# Stepwise replacements in a minibinder against an addiction module antidote protein

The target is an addiction module antidote protein from Gammaproteobacteria.

Target sequence: MALKLEPFNPVEMLETDDEIAHFLAEAYLDDDPAVFVLALGDVVKKKGVAQLARQTGLSRESLYKTFNGRVQPRWDTVHRLLKSLGVKLTVAA

Starting binder sequence: EEAIYDLVMDLLKENFGSEEVVKLARIVLARLIKERGNEEEGILEFLESLARYVRANIDDAENKEENEKVLKQIEELIEKVKKELQ

Predicted starting complex, target first:
């Protein structure tokens, strides 16, 4: 086993909200939905769980459970988080 | 022969074990390459950031010897990339 630390969080290399939004958009395009869930969790950790809990009305416990990798998050949870992060979703035709 | 990009991906796969984490790292790396306008410069920035992360945590884990090996691998790739930039 090579690294026993908390998983390296690549989102820490990103500096601006635009870079973070682009990161989430690219993660969303992956065929595996778990990729987007992980990406969103990394962004939540970077932005601050306490802040996002206040902004979304979700508990900190709920956010930790949502992104612990054991469950698929509810869409209403994801939608609230994206809104609080300022991510604007559109459907391209 | 194997490109430096592929060597970086192999290092990530070996040390994280999660395909999802590797995919996220690839997205960030692609962004760094685009921002720099040069593949080798983007890879260098990524590797230097990864090395800083490992150095900051090298004394913290009971797997210090393994973390030192990973850091050495990263540093070797950094030197390889710097040669490509010359």
């Amino acid at each position: 086993m090579a690294l026993k630390l908390e998983p390296f969080n690549p989102v820490e290399m990103l500096e601006t909200d635009d870079e973070i939004a682009h990161f989430l958009a690219e993660a969303y395009l992956d065929d595996d939905p778990a990729v987007f869930v992980l990406a969103l969790g990394d962004v939540v950790k970077k932005k601050g769980v306490a802040q996002l809990a206040r902004q979304t009305g979700l508990s900190r416990e709920s956010l930790y459970k949502t992104f612990n990798g054991r469950v698929q998050p509810r869409w209403d949870t994801v939608h609230r988080l994206l809104k609080s992060l300022g991510v604007k979703l559109t459907v391209a035709a | 022969e194997e490109a430096i990009y592929d060597l970086v991906m192999d290092l990530l796969k070996e040390n994280f074990g999660s395909e999802e984490v590797v995919k996220l790292a690839r997205i960030v790396l692609a962004r760094l390459i685009k921002e720099r306008g040069n593949e080798e410069e983007g890879i260098l920035e990524f590797l230097e950031s990864l090395a800083r992360y490992v150095r900051a945590n090298i004394d913290d884990a009971e797997n210090k010897e393994e973390n030192e090996k990973v850091l050495k691998q990263i540093e070797e790739l950094i030197e390889k990339v710097k040669k490509e930039l010359q």

All structures and effects on binding described here are computed, not measured.

## Step 1: K23Q/E35Q

K23Q/E35Q, in helix 2, is predicted to be deleterious. In the starting design, binder K23 forms a salt bridge with target D30, while binder E35 lies near the like-charged target E19. The variant cannot be placed reliably on the target. Losing the salt bridge may outweigh any relief of repulsion, and the starting design remains the baseline.

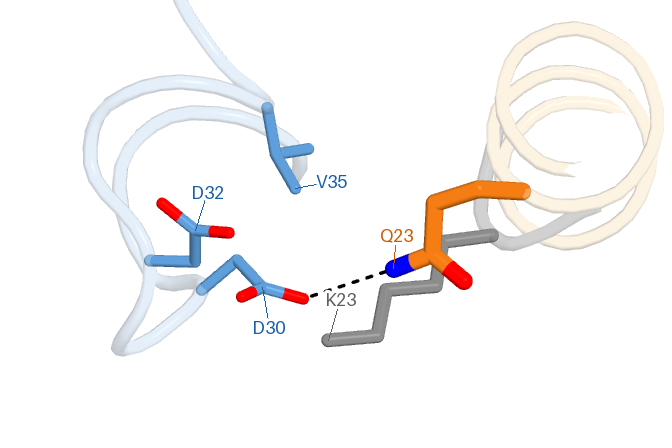
K23Q beside target D30, D32 and V35, with the old side chain gray, the new one orange and target residues blue. These views use one predicted model apiece and draw its polar contacts as dashes; the description keeps to bonds found in a majority of the models.

## Step 2: E20M/V21L/L50V

E20M/V21L/L50V gives a predicted loss. In the baseline, helix 2 holds E20 near target D32 and V21 at the edge of target L38, while L50 in helix 3 rests on target F8. No dependable binding mode emerges for the variant, so the cause is unclear, although valine may be too short to reach F8. The baseline is unchanged.

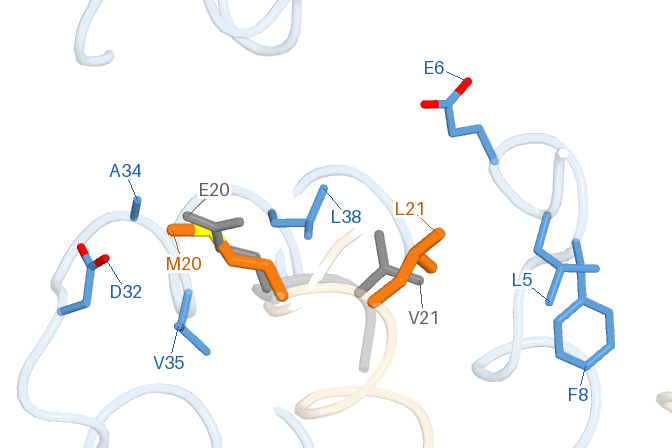
E20M/V21L with target L5, E6, F8, D32, A34, V35 and L38.

## Step 3: L24V/I27L

With L24V/I27L, in helix 2, the modelled interface improves. Both positions keep their partners: target F23, L38 and A39 for residue 24, and target F23, E26 and A27 for residue 27. Elsewhere, binder N15 gains a backbone hydrogen bond with target L5, binder V28 reaches target V11, and binder F16 shifts from target F8 to E6. The reshaped pair may seat the helix better on this largely nonpolar surface. This variant becomes the baseline.

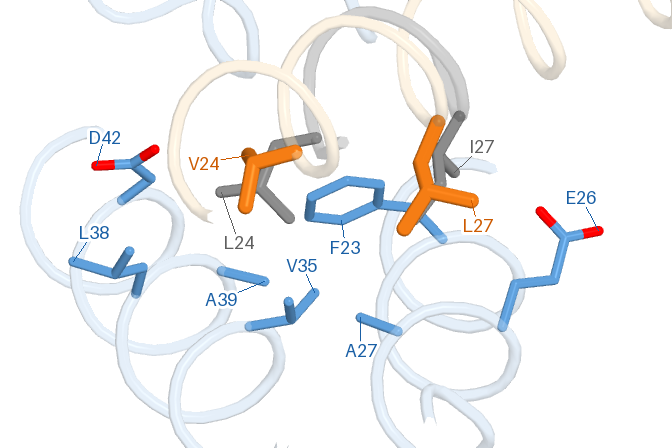
L24V/I27L with target F23, E26, A27, L38 and A39.

## Step 4: R31Y/F46Y

R31Y/F46Y is predicted to be neutral. In helix 2, Y31 keeps the arginine's contacts with target L14 and H22 but exchanges a salt bridge to target E26 for packing against F23. Residue 46, in helix 3, meets target M13 with either ring. Added nonpolar contact may offset the lost salt bridge and the lost hydrogen bond of binder N15. Neither replacement is kept.

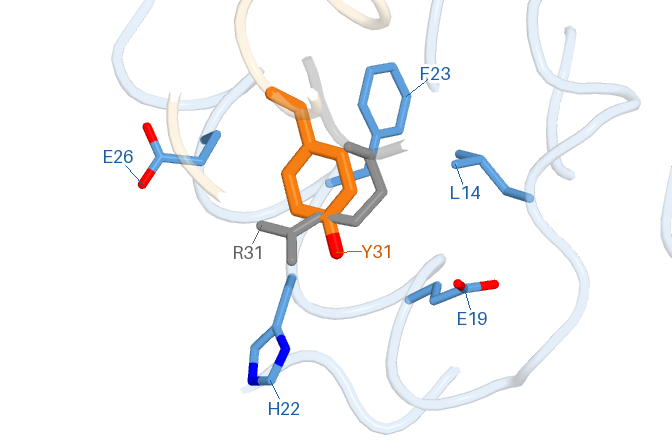
R31Y with target L14, E19, H22, F23 and E26.

## Step 5: A25M/S49N

A25M/S49N brings a predicted gain. In helix 2, A25 only grazes target P10, whereas M25 lies against both F8 and P10. Residue 49, in helix 3, contacts target M13 before and after. The longer, flexible methionine plausibly fills space beside the two rings, although its effect is not separated from that of N49. Binder N15 loses contact with target L5, yet both replacements enter the baseline.

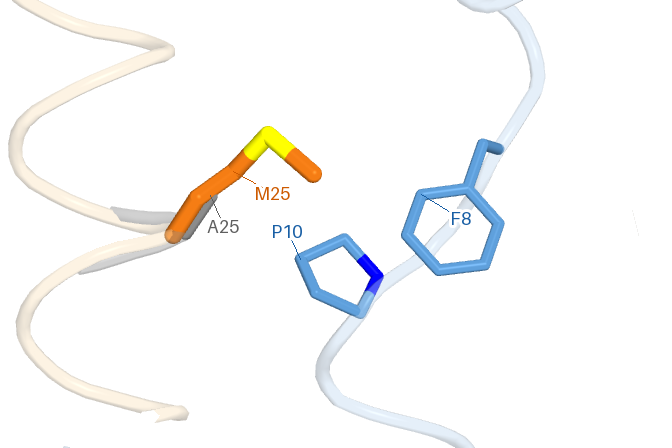
A25M with target F8 and P10.

## Step 6: E20L/V21A

E20L/V21A, in helix 2, is predicted to be harmless but offers no gain. L20 removes the like charge near target D32 and packs against target A34 and V35 instead of V35 and L38. Binder A21, like the valine, only brushes target L38. Any relief of repulsion may be cancelled as binder K23 loses contact with target V35. The baseline stands.

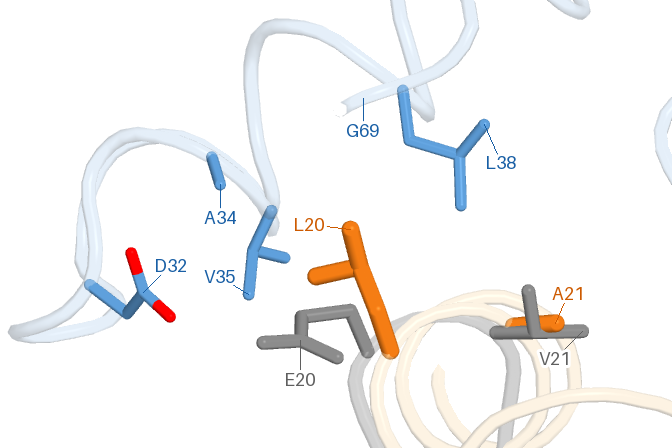
E20L/V21A with target D32, A34, V35 and L38.

## Step 7: E35K/L50Q

The modelled interface deteriorates sharply with E35K/L50Q. In helix 2, K35 trades a like-charge approach to target E19 for a salt bridge with target E15, which looks favorable. In helix 3, Q50 still meets target F8, but with a polar amide in place of leucine's hydrocarbon. Burying that amide is a plausible cost, and binder V24 and V28 also lose target A39 and V11, respectively. The pair is discarded.

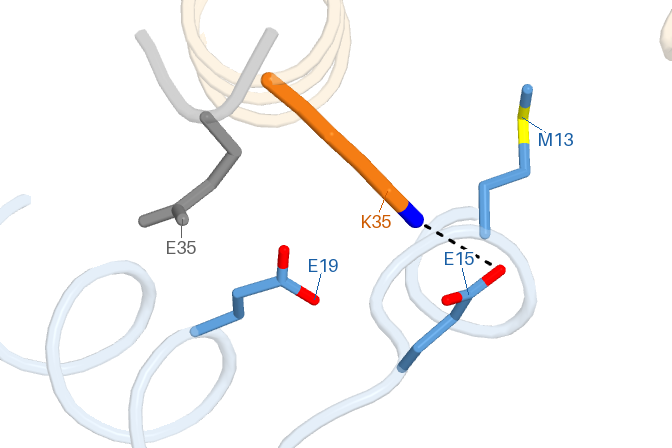
E35K with target M13, E15 and E19.

## Step 8: V24N/L32F

V24N/L32F, in helix 2, is predicted to be strongly deleterious. In the baseline, V24 sits against target F23 and A39, and L32 against target M13. The variant has no reliable docked arrangement. Asparagine may be too polar for the first site, or phenylalanine too bulky for the second. Neither is carried forward.

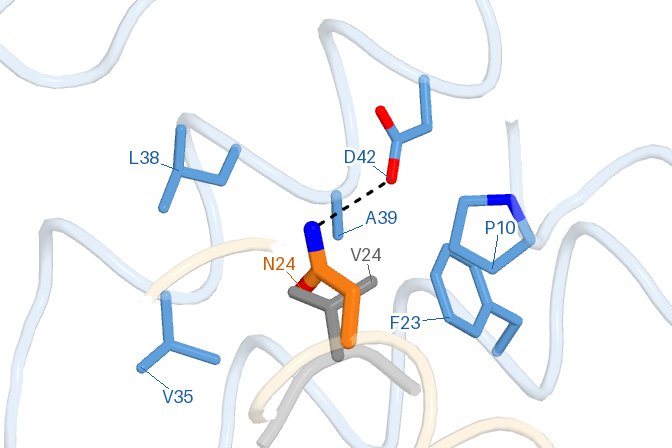
V24N with target P10, F23, V35, L38, A39 and D42.

## Step 9: F16I/E20G/V70M

F16I/E20G/V70M is predicted to be beneficial. Binder loop residue I16 keeps the contact with target L5 and adds E6. G20 sheds the charge near target D32 along with most of its packing. In helix 4, M70 reaches target L5, where valine had no stable partner.

Binder N15 also returns to target L5, and binder G17 and S18 form backbone hydrogen bonds to target E6. A closer fit around the target's N-terminal segment may explain the gain, though no single replacement can be credited. All three join the baseline.

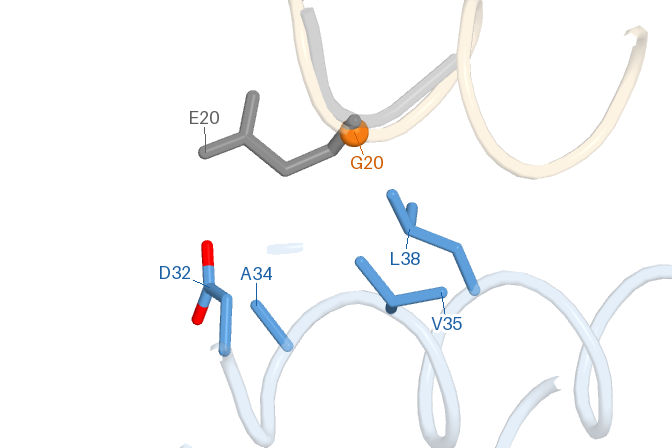
E20G with target D32, A34, V35 and L38.

## Step 10: S18N/N57S/A61N

S18N/N57S/A61N is predicted to be harmful. Binder N18 lacks the serine's backbone hydrogen bond to target E6, S57 in helix 3 gives up a marginal contact with target M1, and loop residue 61 stays unengaged. Binder I16 and G17 also release E6. New contacts from binder N15 and M70 to target L3 apparently do not compensate, and the baseline is retained.

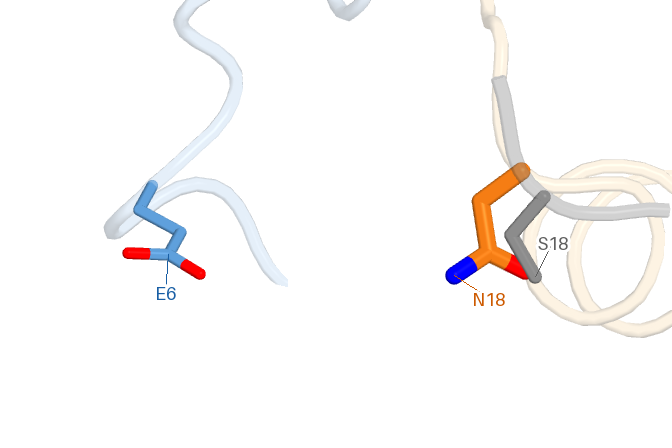
S18N with target E6.

## Step 11: E2Q/V21A/Y53A

A predicted loss follows E2Q/V21A/Y53A. Binder residue 2 has no lasting target contact in either form. Binder V21, which now rests against target E6, becomes an alanine that merely skims target L38. In helix 3, A53 still touches target F8, but a methyl group offers far less surface than a tyrosine ring. Reduced packing at either site could be responsible, since V21A was part of a neutral step only on an earlier baseline. The variant is dropped.

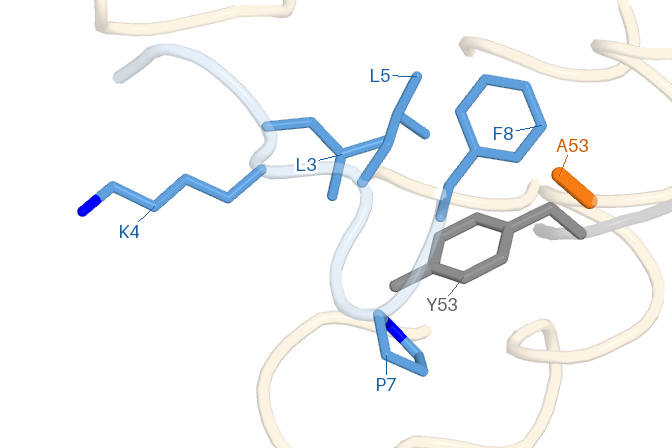
Y53A with target L3, K4, L5, P7 and F8.

## Step 12: E45L/E66A

With E45L/E66A, the modelled interface deteriorates. L45, in helix 3, loses the glutamate's faint contact with target M13, while A66, in helix 4, gains one with target M1. Binder N15 and M70 engage target L3, and binder I16 and G17 let go of target E6. The target's N-terminal segment appears to shift, but the contacts give no clear cause for the loss. The baseline stays.

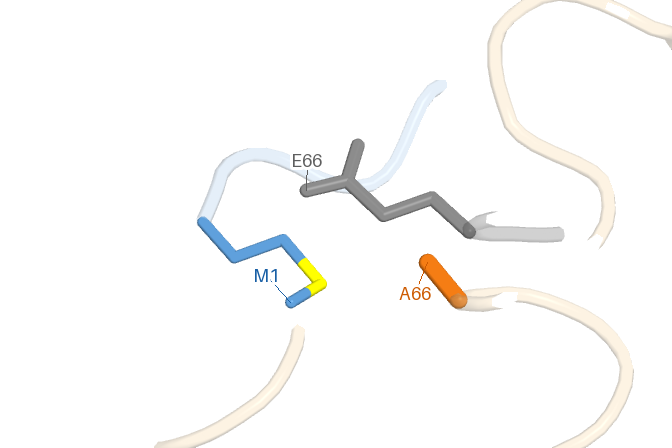
E66A with target M1.

## Step 13: V28I/L50F

V28I/L50F produces a large predicted loss. In helix 2, I28 keeps target P10, V11 and F23 but exchanges M13 for L14. In helix 3, F50 keeps target F8 and loses L5, from which binder N15 and I16 also separate. Both replacements add bulk, suggesting that this hydrophobic region has little spare room at one or both positions. Neither is adopted.

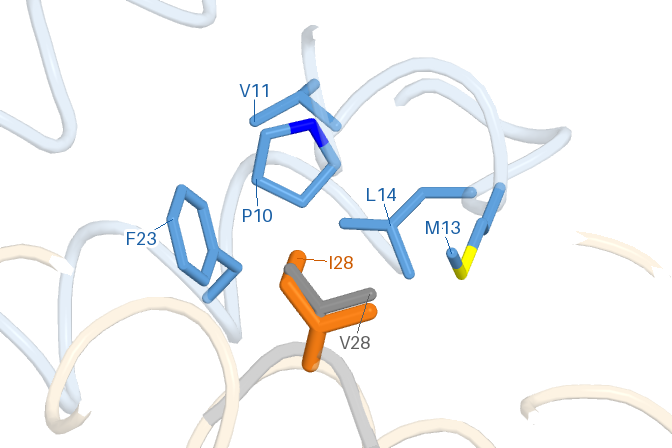
V28I with target P10, V11, M13, L14 and F23.

## Step 14: E35T/E66A

E35T/E66A leaves predicted binding about the same. Binder T35 replaces the like-charge pairing with a hydrogen bond to target E19, and binder R36 gains salt bridges with target E15 and E19. Binder A66 only grazes target M1. These gains may be balanced by the contacts that binder N15, I16 and G17 lose with target L5 and E6. The baseline does not change.

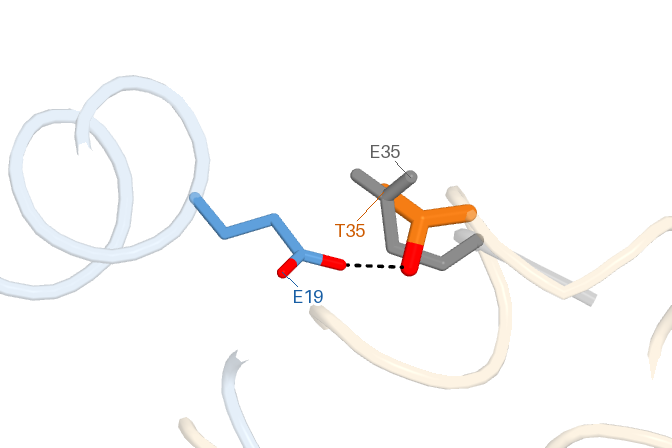
E35T with target E19.

## Step 15: S18A/E62R

S18A/E62R, both in binder loops, is predicted to be deleterious. A18 loses the backbone hydrogen bond to target E6, and R62 loses the glutamate's slight contact with target M1 and A2. Binder N15, I16 and G17 again shed contacts with target L5 and E6. As in step 10, replacing the serine may disturb the loop's shape, although neither step tests it alone. The pair is set aside.

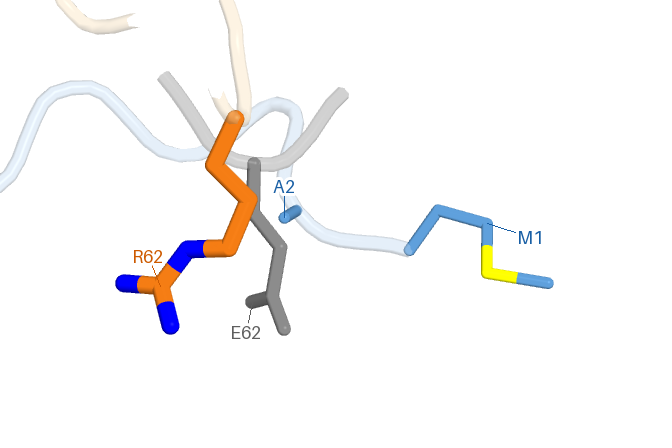
E62R with target M1 and A2.

## Step 16: I16R/R31T

I16R/R31T is predicted to be very harmful. Binder R16 abandons the isoleucine's packing against target L5 and E6. Binder T31 keeps target L14 and H22 and adds E19 and F23, but the salt bridges from binder R31 and K34 to target E26 both disappear. Because step 4 loses the R31 bridge at no net cost, that bridge alone seems an insufficient explanation, and a charged residue beside target L5 may contribute. The baseline is kept.

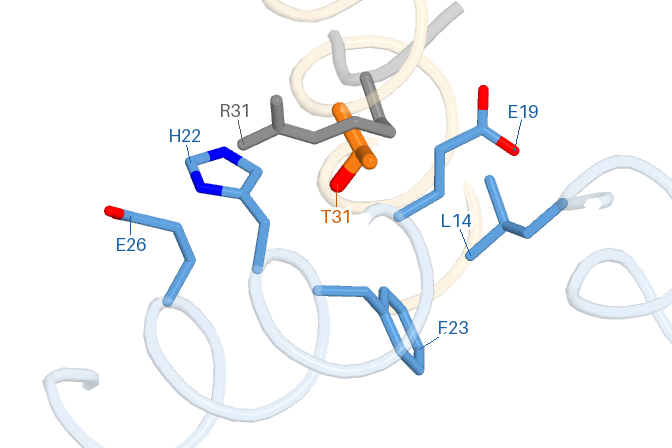
R31T with target L14, E19, H22, F23 and E26.

## Step 17: I16M/N49S/D60S

I16M/N49S/D60S results in a predicted loss. Binder M16 holds target L5 but not E6. In helix 3, S49 preserves the contact with target M13, while S60 loses a marginal one with target M1. Binder N15 leaves L5 and binder S18 loses its hydrogen bond to E6, so branched isoleucine may support this loop better than flexible methionine. The other replacements could also contribute, and none is retained.

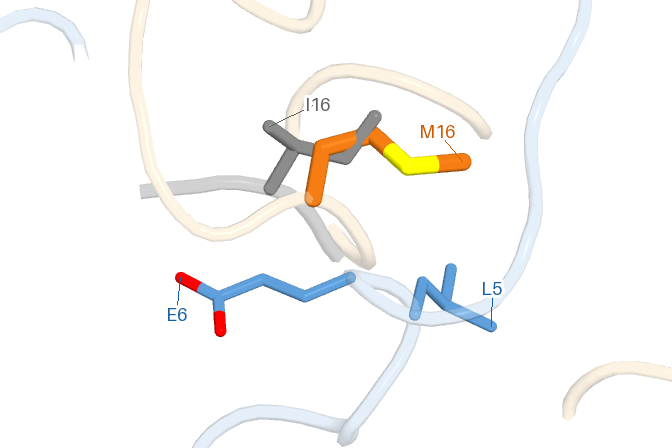
I16M with target L5 and E6.

## The final design

The best design is the baseline from step 9, carrying F16I/E20G/L24V/A25M/I27L/S49N/V70M. Its predicted binding is far better than that of the starting design, and its interface is modelled with confidence.

Final binder sequence: EEAIYDLVMDLLKENIGSEGVVKVMRLVLARLIKERGNEEEGILEFLENLARYVRANIDDAENKEENEKMLKQIEELIEKVKKELQ

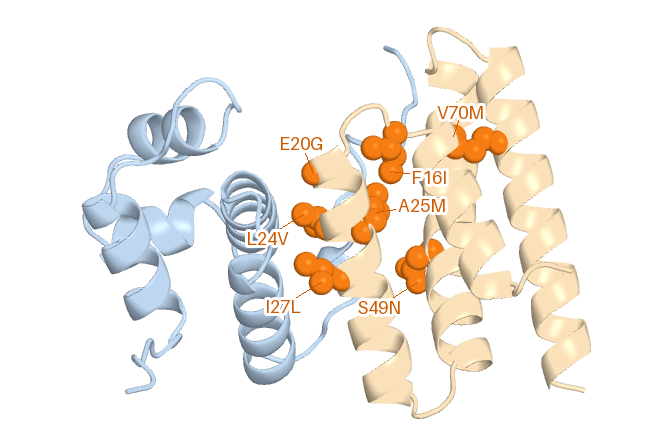
The final complex, with the target pale blue, the binder pale orange and side chains that differ from the start as orange spheres.

## What this target wants from a binder

The predictions favor a closely fitted hydrophobic face on helix 2. Binder V24, L27 and V28 surround target F23 with modest aliphatic side chains, while the longer M25 reaches target F8 and P10. Binder L50 and Y53 add aliphatic and aromatic cover for F8, and binder L32, F46 and N49 meet target M13. At the acidic rim, basic binder residues supply salt bridges: K23 to target D30, and R31 and K34 to target E26.

The models also favor holding the target's N-terminal segment, with nonpolar binder I16 and M70 against target L5 and the backbone of binder G17 and S18 bonded to target E6. These loop contacts are easily lost, even after distant replacements.

Changes to avoid, each seen only in combination, include polar side chains at binder positions 24 and 50, extra bulk at 28, 32 and 50, shorter side chains at 50 and 53, arginine at 16, and replacement of S18 or K23. Removing like charges at binder positions 20 and 35 does not reliably bring a predicted gain. The favored steps all reshape or extend nonpolar packing while preserving the rim's salt bridges.